The target is a nucleoside transporter from Salmonella enterica.

Target sequence: MKDGIYTVAFESSLQSVGEGIAVVSGGRVHGGDIAFTCQGRLTPPWLELEVCPYRNDIPSTLGIEGNYTLEMRYREEREGEYHFSGYVRGYPARRLDAHAVFLTPLLE

Starting binder sequence: MVTEEDVEDFIEFVARYSRDDPDMREIVELMREDIDGFLFKLFYRKFVEVKESGDEAEARAFVRSAVRMYRAKLRNRRAQ

Predicted starting complex, target first:
């Protein structure tokens, strides 16, 4: 997955949807939206992503209080277009799917 | 239940909101190619739910989100 800034759309098994931004740099992922931050490590084809809610007034996408870890697998559908699919560690029925599209390269 | 008419209604809604966009024809083409895909289903499903509840402003928000994602796909493909 090439370094860059990606736009992301995601949907949970609870039918909650969202959009966010992700930055991929040197096998690390940093991102978030209006409700949470996320940080993770790419080990192709796997992503381990820690999700940290930072607002109390927005419902959890996956119905989990506090921080949680997503264990995800990803595939490249086309250059700069990726699909992520996975579940919450410890709660395999709590699933998330996401589509990511490359927007712009990182500064040098 | 989702019908072909409902899908066409969504796509027409999208085209109408970005009529002056020079990329709109290509964006609509990408959406039609993706009708069975994750991204289309995500935005379409939410548009229908919200439209049925009568919240047209939120339905329009999902249309705008769909346009943003498909424009990003279009730009990425053109850069290759």
């Amino acid at each position: 997955m090439k370094d860059g800034i990606y736009t992301v759309a995601f949907e949970s098994s609870l039918q909650s949807v969202g959009e966010g931004i992700a930055v991929v740099s040197g096998g690390r992922v940093h991102g978030g939206d209006i409700a949470f931050t996320c940080q993770g490590r790419l080990t192709p084809p796997w992503l381990e992503l820690e999700v940290c809610p930072y607002r109390n007034d927005i419902p959890s996408t996956l119905g989990i209080e506090g921080n949680y870890t997503l264990e995800m697998r990803y595939r490249e559908e086309r250059e700069g277009e990726y699909h992520f699919s996975g579940y919450v560690r410890g709660y395999p029925a709590r699933r998330l799917d996401a589509h990511a599209v490359f927007l712009t390269p990182l500064l040098e | 239940m989702v019908t072909e008419e409902d899908v066409e209604d969504f796509i027409e809604f999208v085209a109408r909101y970005s009529r002056d966009d020079p990329d709109m024809r290509e964006i609509v083409e990408l959406m039609r190619e993706d009708i069975d895909g994750f991204l289309f289903k995500l935005f379409y499903r939410k548009f229908v739910e919200v439209k049925e509840s009568g919240d047209e402003a939120e339905a329009r928000a999902f249309v705008r989100s769909a346009v943003r994602m498909y424009r990003a796909k279009l730009r990425n493909r053109r850069a290759q």

All structures and binding outcomes described here come from a structure prediction model, not from measurement.

## Candidate 1: smaller side chains

Problem: Binder F43 grazes target A9 and A72 rests on target V101, while K73 and R77 both form salt bridges to target E81. What does F43M+A72G+K73A+R77S do?

Solution: It is predicted to impair binding severely, and no reliable complex emerges. Losing both bridges may be responsible. The starting design remains the parent sequence, which changes only when a candidate beats it.

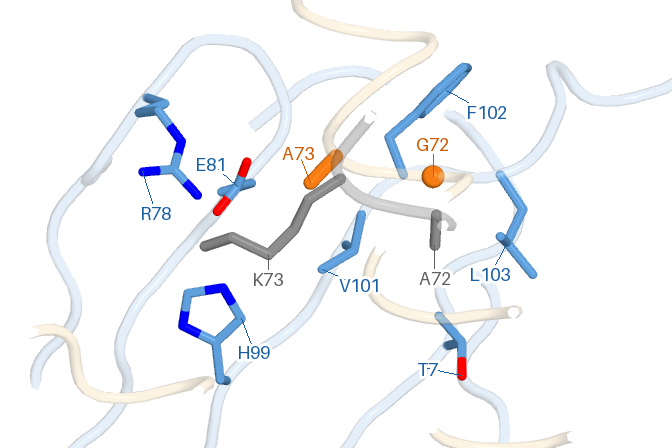
K73A and A72G near target E81, H99 and V101, with old side chains gray, new ones orange and target residues blue. Each close-up shows one of several predicted models, with close polar atoms joined by dashes; some don't hold up in repeat predictions, and the text doesn't count them.

## Candidate 2: tyrosine and glycine

Problem: Binder F38 lies against target E11, H83, D97, A98 and H99, and M69 covers target T7 and A9. How does F38Y+M69G fare?

Solution: It is far inferior by the score, with no dependable pose. Glycine removes packing and may loosen helix 4, though the tyrosine could also contribute.

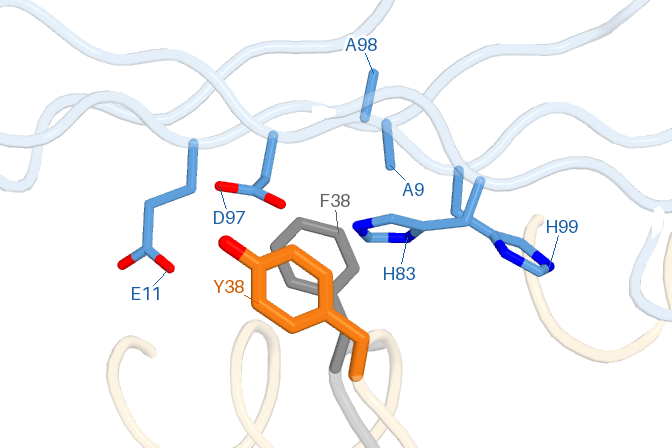
F38Y laid onto the parent's pose, near target E11, H83, D97 and H99.

## Candidate 3: two lysines

Problem: Binder K46 leans on target V17, and K73 bridges to target E81 and hydrogen-bonds to H99. What follows from K46S+K73F?

Solution: The model finds binding much less likely and cannot place the binder confidently. Phenylalanine can replace neither polar bond, and serine is probably too short for V17.

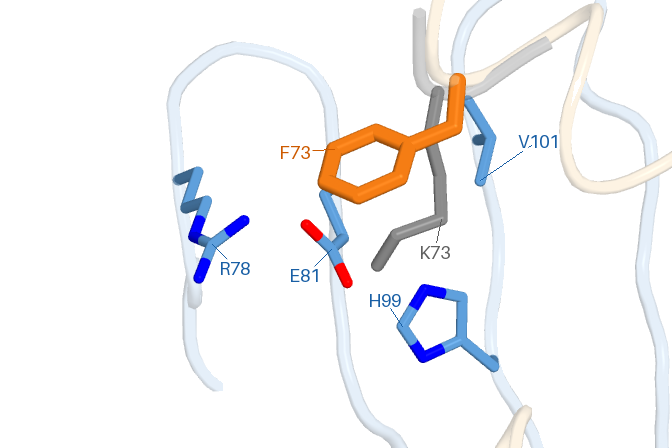
K73F beside target R78, E81, H99 and V101.

## Candidate 4: helices 1 and 4

Problem: Binder F10 has no steady target contact, S65 hydrogen-bonds to target E19, M69 covers target T7 and A9, and K73 pairs with target E81. What about F10M+S65R+M69F+K73A?

Solution: Affinity is expected to fall sharply. R65 bridges to target E19 and F69 spreads over more of the target, but A73 only brushes its old partners. The gains apparently cannot offset the losses.

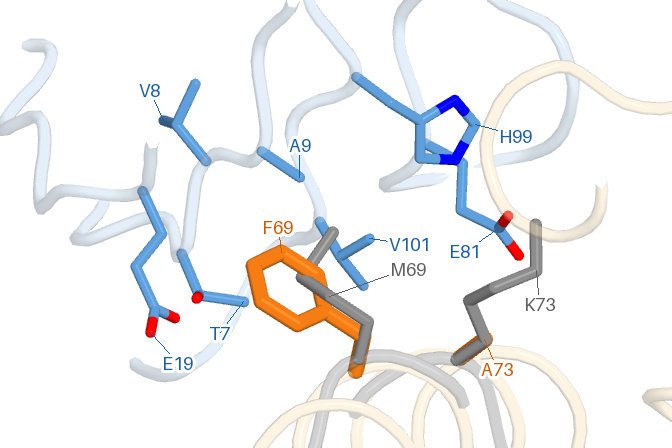
M69F and K73A near target T7, A9, E19 and E81.

## Candidate 5: around target E19

Problem: Binder S65 and R68 both bond to target E19, while L39 touches target H99 and A72 target V101. How does L39F+S65L+R68G+A72R compare?

Solution: It is much inferior by the score, and its placement is uncertain. Neither leucine nor glycine can bond to E19 through a side chain, and arginine may crowd V101.

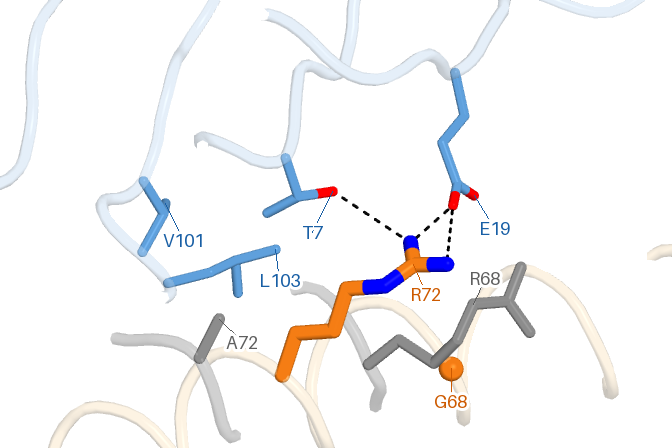
A72R and R68G near target E19, V101 and L103.

## Candidate 6: late in helices 3 and 4

Problem: Binder E49 skims target Q15, A72 meets target V101, and K73 and R77 pair with target E81. What does E49L+A72L+K73N+R77K bring?

Solution: Binding is predicted to suffer badly, leaving no trustworthy pose. Asparagine lacks lysine's charge and reach, and leucine may be too large at position 72.

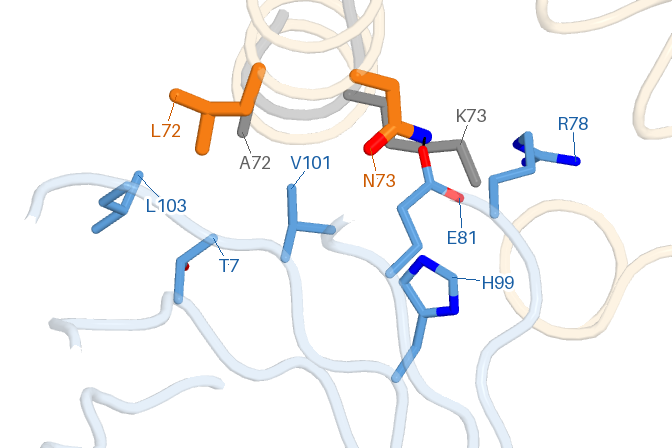
K73N and A72L near target E81, H99 and V101.

## Candidate 7: serine, isoleucine and methionine

Problem: Binder F38 covers the patch around target H83 and H99, L42 touches target F10, E11 and V17, and S65 bonds to target E19. What happens with F38S+L42I+S65M?

Solution: It is predicted to improve binding and becomes the parent sequence. S38 hydrogen-bonds to target E77 and H99, I42 settles on target D97 and A98, and M65 lies along target V17, G18 and E19. A small hydroxyl may suit the polar patch better than a ring, although the three mutations share the credit.

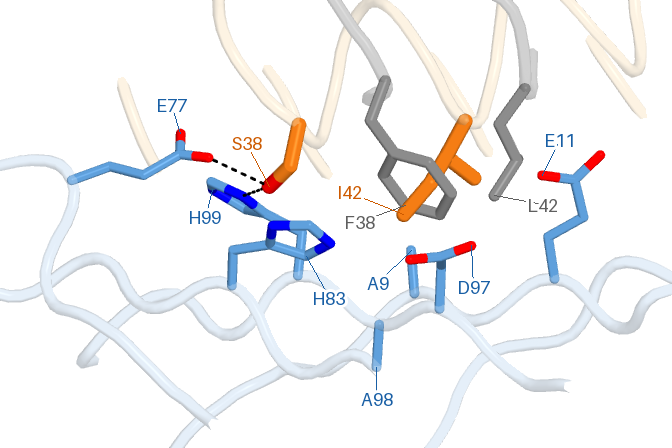
F38S and L42I near target E77, H83, D97, A98 and H99.

## Candidate 8: three charged residues

Problem: Binder D34 sits near the like charges of target E77 and E81, R68 bridges to target E19, and R75 bonds to the target backbone at L103. How does D34Y+R68N+R75K do?

Solution: By the model, it is less likely to bind. Y34 gains a hydrogen bond to target R78, but N68 and K75 lose steady contact. The two arginines plausibly offer more than removing the repulsion does.

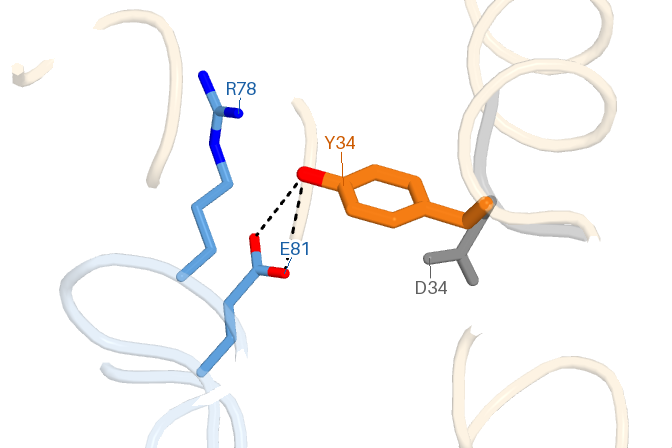
D34Y beside target R78 and E81.

## Candidate 9: the middle of helix 3

Problem: Binder F43 packs against target A9, and R45 forms salt bridges with target E11 and D97. What is the effect of F43S+R45A?

Solution: It is expected to reduce affinity. S43 loses touch with the target and A45 hardly reaches E11, so lost hydrophobic cover and lost charge pairing could both matter.

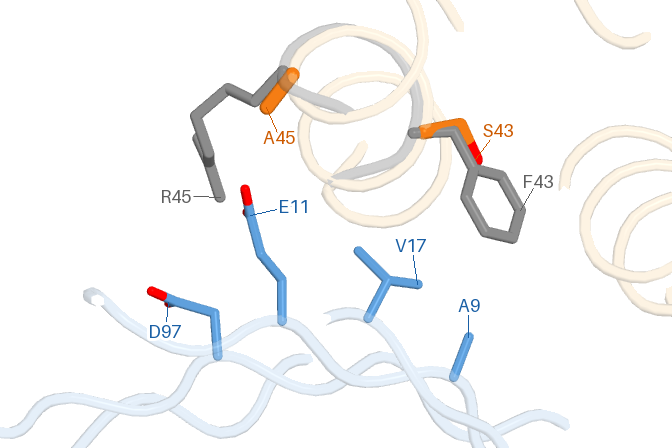
R45A and F43S near target A9, E11, V17 and D97.

## Candidate 10: acidic side chains

Problem: Binder G37 grazes target E77, E49 grazes target Q15, I42 rests on target D97 and A98, and K73 pairs with target E81. What comes of G37L+I42E+E49D+K73E?

Solution: It is far inferior by the score, with no convincing complex. The new glutamates would face D97 and E81, making repulsion a likely cause.

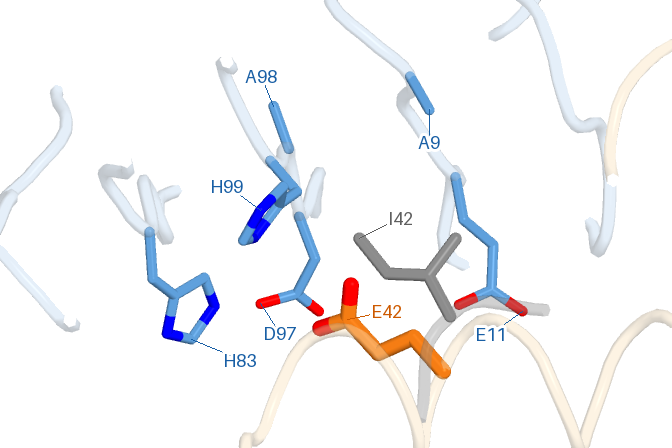
I42E laid onto the parent's pose, near target E11, D97 and A98.

## Candidate 11: a loop and two helices

Problem: Binder G37 lies by target E77, K46 and N76 bond to the target backbone at Q15 and F102 respectively, and R68 bridges to target E19. How does G37A+K46I+R68E+N76Y fare?

Solution: The model rates binding far less likely and settles on no clear pose. E68 would turn attraction to E19 into repulsion, and both backbone bonds are probably lost.

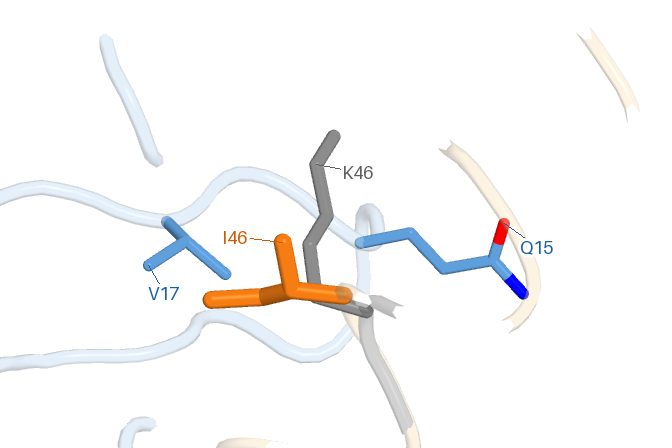
K46I laid onto the parent's pose, beside target Q15 and V17.

## Candidate 12: serine and glutamine

Problem: Binder G37 has only a glancing contact with target E77, and M69 packs against target T7, V8 and A9. What does G37S+M69Q do?

Solution: It is expected to enhance affinity and takes over as the parent sequence. Q69 keeps the A9 contact and hydrogen-bonds to target T7 and E19, while binder K73 regains its bond to target H99. Glutamine offers methionine's reach with a polar tip, making it the likelier contributor, since S37 stays peripheral.

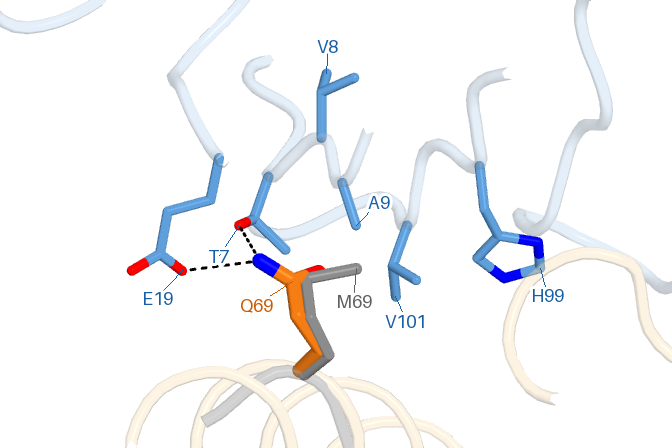
M69Q near target T7, A9 and E19.

## Candidate 13: three hydrophobic residues and a glutamate

Problem: Binder V7, I11 and L30 make no lasting target contact, and E49 touches target Q15. How does V7M+I11V+L30V+E49R compare?

Solution: It is superior by the score, and all four mutations enter the parent sequence. R49 bridges to target E11 and bonds to the target backbone at Q15. The charge reversal probably helps, though the other three, still clear of the target, could act through the fold.

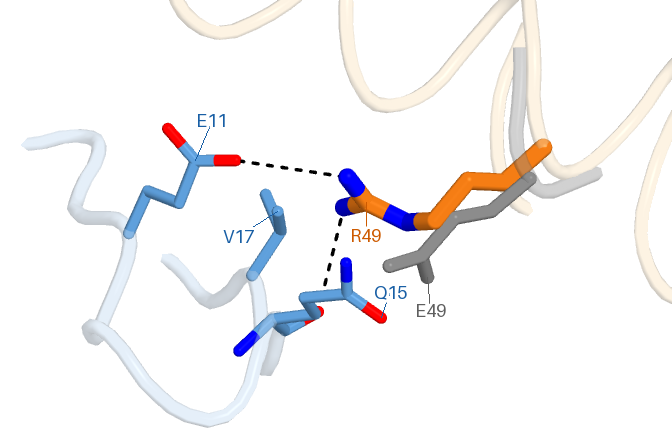
E49R near target E11, Q15 and V17.

## Candidate 14: moving arginines

Problem: Binder R45 and R49 both pair with target E11, M65 covers target V17 and E19, and Q80 brushes target R78. What follows from R45A+R49Y+M65L+Q80R?

Solution: It is predicted to impair binding. L65 still packs well, but A45 and Y49 scarcely touch the target and R80 makes no steady contact. Losing both E11 bridges is the simplest explanation.

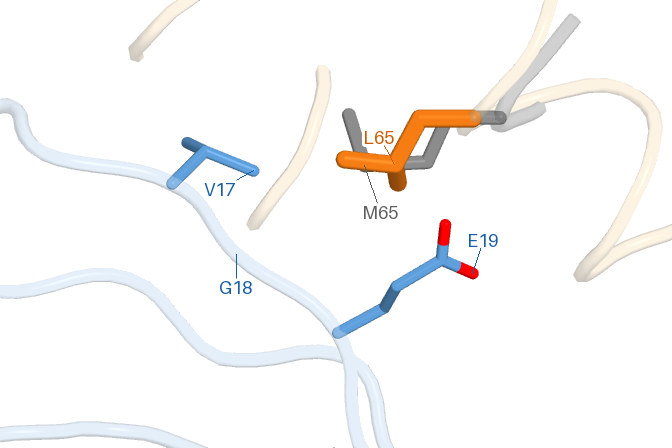
M65L beside target V17, G18 and E19.

## Candidate 15: leucine and asparagine

Problem: Binder R49 bonds to target E11 and Q15, and M65 spans target V17 and E19. What about R49L+M65N?

Solution: This candidate is less likely to bind, by the model. L49 only packs against Q15, N65 misses V17, and binder Q69 loses its bond to E19. Both the missing charge and the reduced nonpolar cover may count.

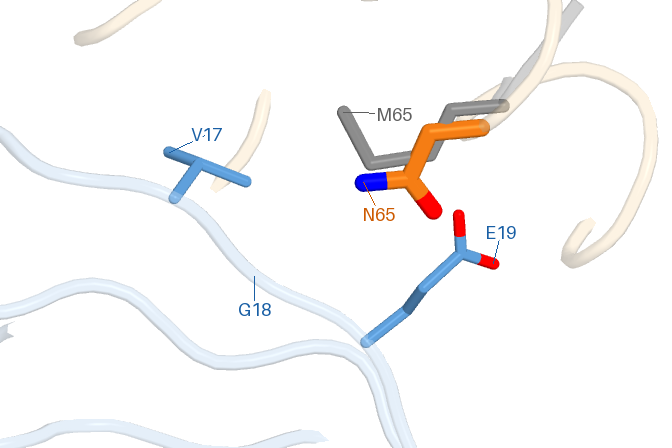
M65N beside target V17, G18 and E19.

## Candidate 16: four polar replacements

Problem: Binder S38 bonds to target E77 and H99, M65 and R68 meet target E19, and R75 skims target L103. How does S38H+M65N+R68T+R75Y do?

Solution: A large drop in affinity is expected, and no reliable pose is found. Histidine may not fit serine's space, and threonine cannot keep the E19 salt bridge.

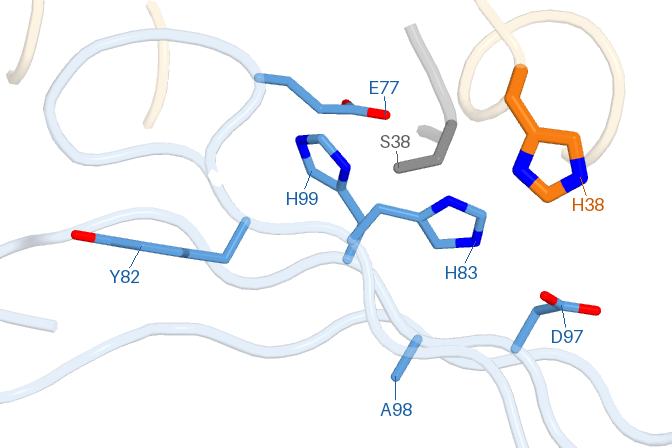
S38H near target E77, H83 and H99.

## Candidate 17: two positive charges

Problem: Binder R45 pairs with target E11, and K73 engages target E81, H99 and V101. What is the effect of R45A+K73L?

Solution: It is inferior by the score. A45 and L73 retain some packing but no salt bridges, and binder R49 also loses its hold on target E11 and Q15. Packing alone seems a poor substitute beside these acids.

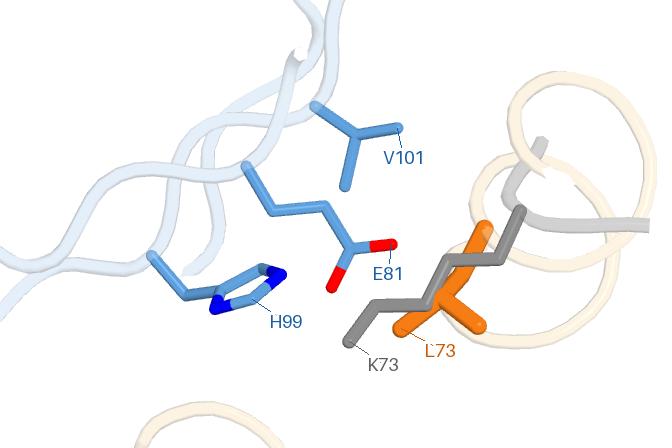
K73L beside target E81, H99 and V101.

## Candidate 18: conservative swaps

Problem: Binder I42 touches target E11, D97 and A98, K46 touches target V17, and K73 bonds to target E81 and H99. What does I42L+K46R+K73R bring?

Solution: It is predicted to impair binding greatly. L42 leaves D97 and A98, and R73 keeps the E81 bridge but loses H99 and approaches the positive target R78. R46 gains a bond to the target backbone at Q15. Shape may matter as much as charge, though the contacts do not fully explain so large a loss.

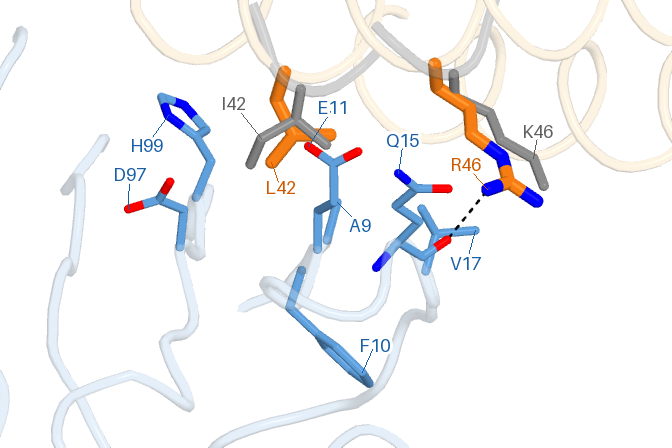
I42L and K46R near target F10, E11, Q15, V17 and D97.

## Candidate 19: two earlier residues

Problem: Binder S38 bonds to target E77 and H99, and R49 to target E11 and Q15. What happens when S38F+R49E restores the starting residues?

Solution: By the model, binding becomes much less likely. F38 packs against target R75 and H83 without serine's hydrogen bonds, E49 loses contact, and binder I42 slips off target D97 and A98. This supports the earlier changes at 38 and 49 without separating them.

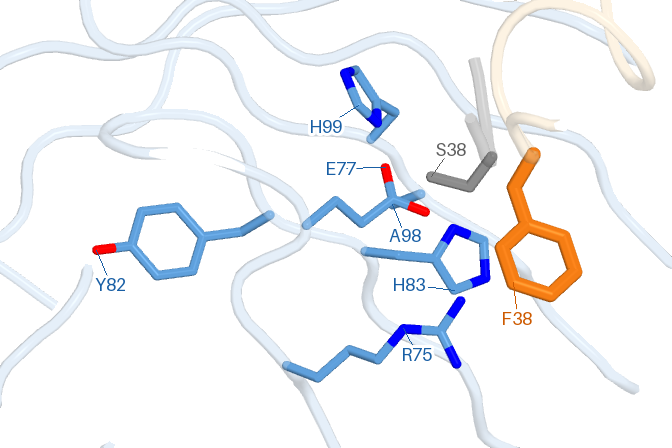
S38F near target R75, E77, H83 and H99.

## The resulting design

Candidate 13 is the best overall, far superior to the start by the score and with a confidently predicted interface. It carries V7M+I11V+L30V+G37S+F38S+L42I+E49R+S65M+M69Q.

Final sequence: MVTEEDMEDFVEFVARYSRDDPDMREIVEVMREDIDSSLFKIFYRKFVRVKESGDEAEARAFVRMAVRQYRAKLRNRRAQ

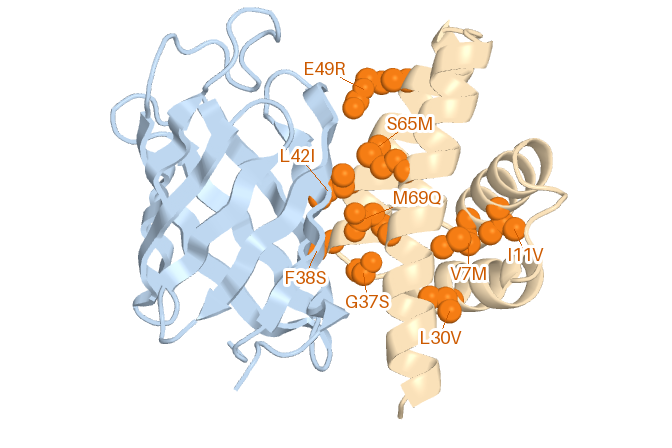
The final complex, with the target pale blue, the binder pale orange and side chains that differ from the start as orange spheres.

## What this target wants

The predictions favor laying binder helices 3 and 4 across the target's strands, with positive side chains meeting its acids: R45 and R49 at target E11, R68 at target E19, and K73 and R77 at target E81. Every candidate replacing R45, R68 or K73 is predicted to be worse, although each carries other mutations too.

Between these charges, the model prefers a small hydrogen-bonding serine at 38 for target E77 and H99, and a long, polar glutamine at 69 for target T7 and E19. Nonpolar packing comes from binder I42 on target D97 and A98, F43 on target A9, and M65 on target V17.

The predictions argue against acids facing the target's acids, rings at 38, glycines in helix 4 and trading salt bridges for packing alone. Even swaps for similar residues can be costly in the model.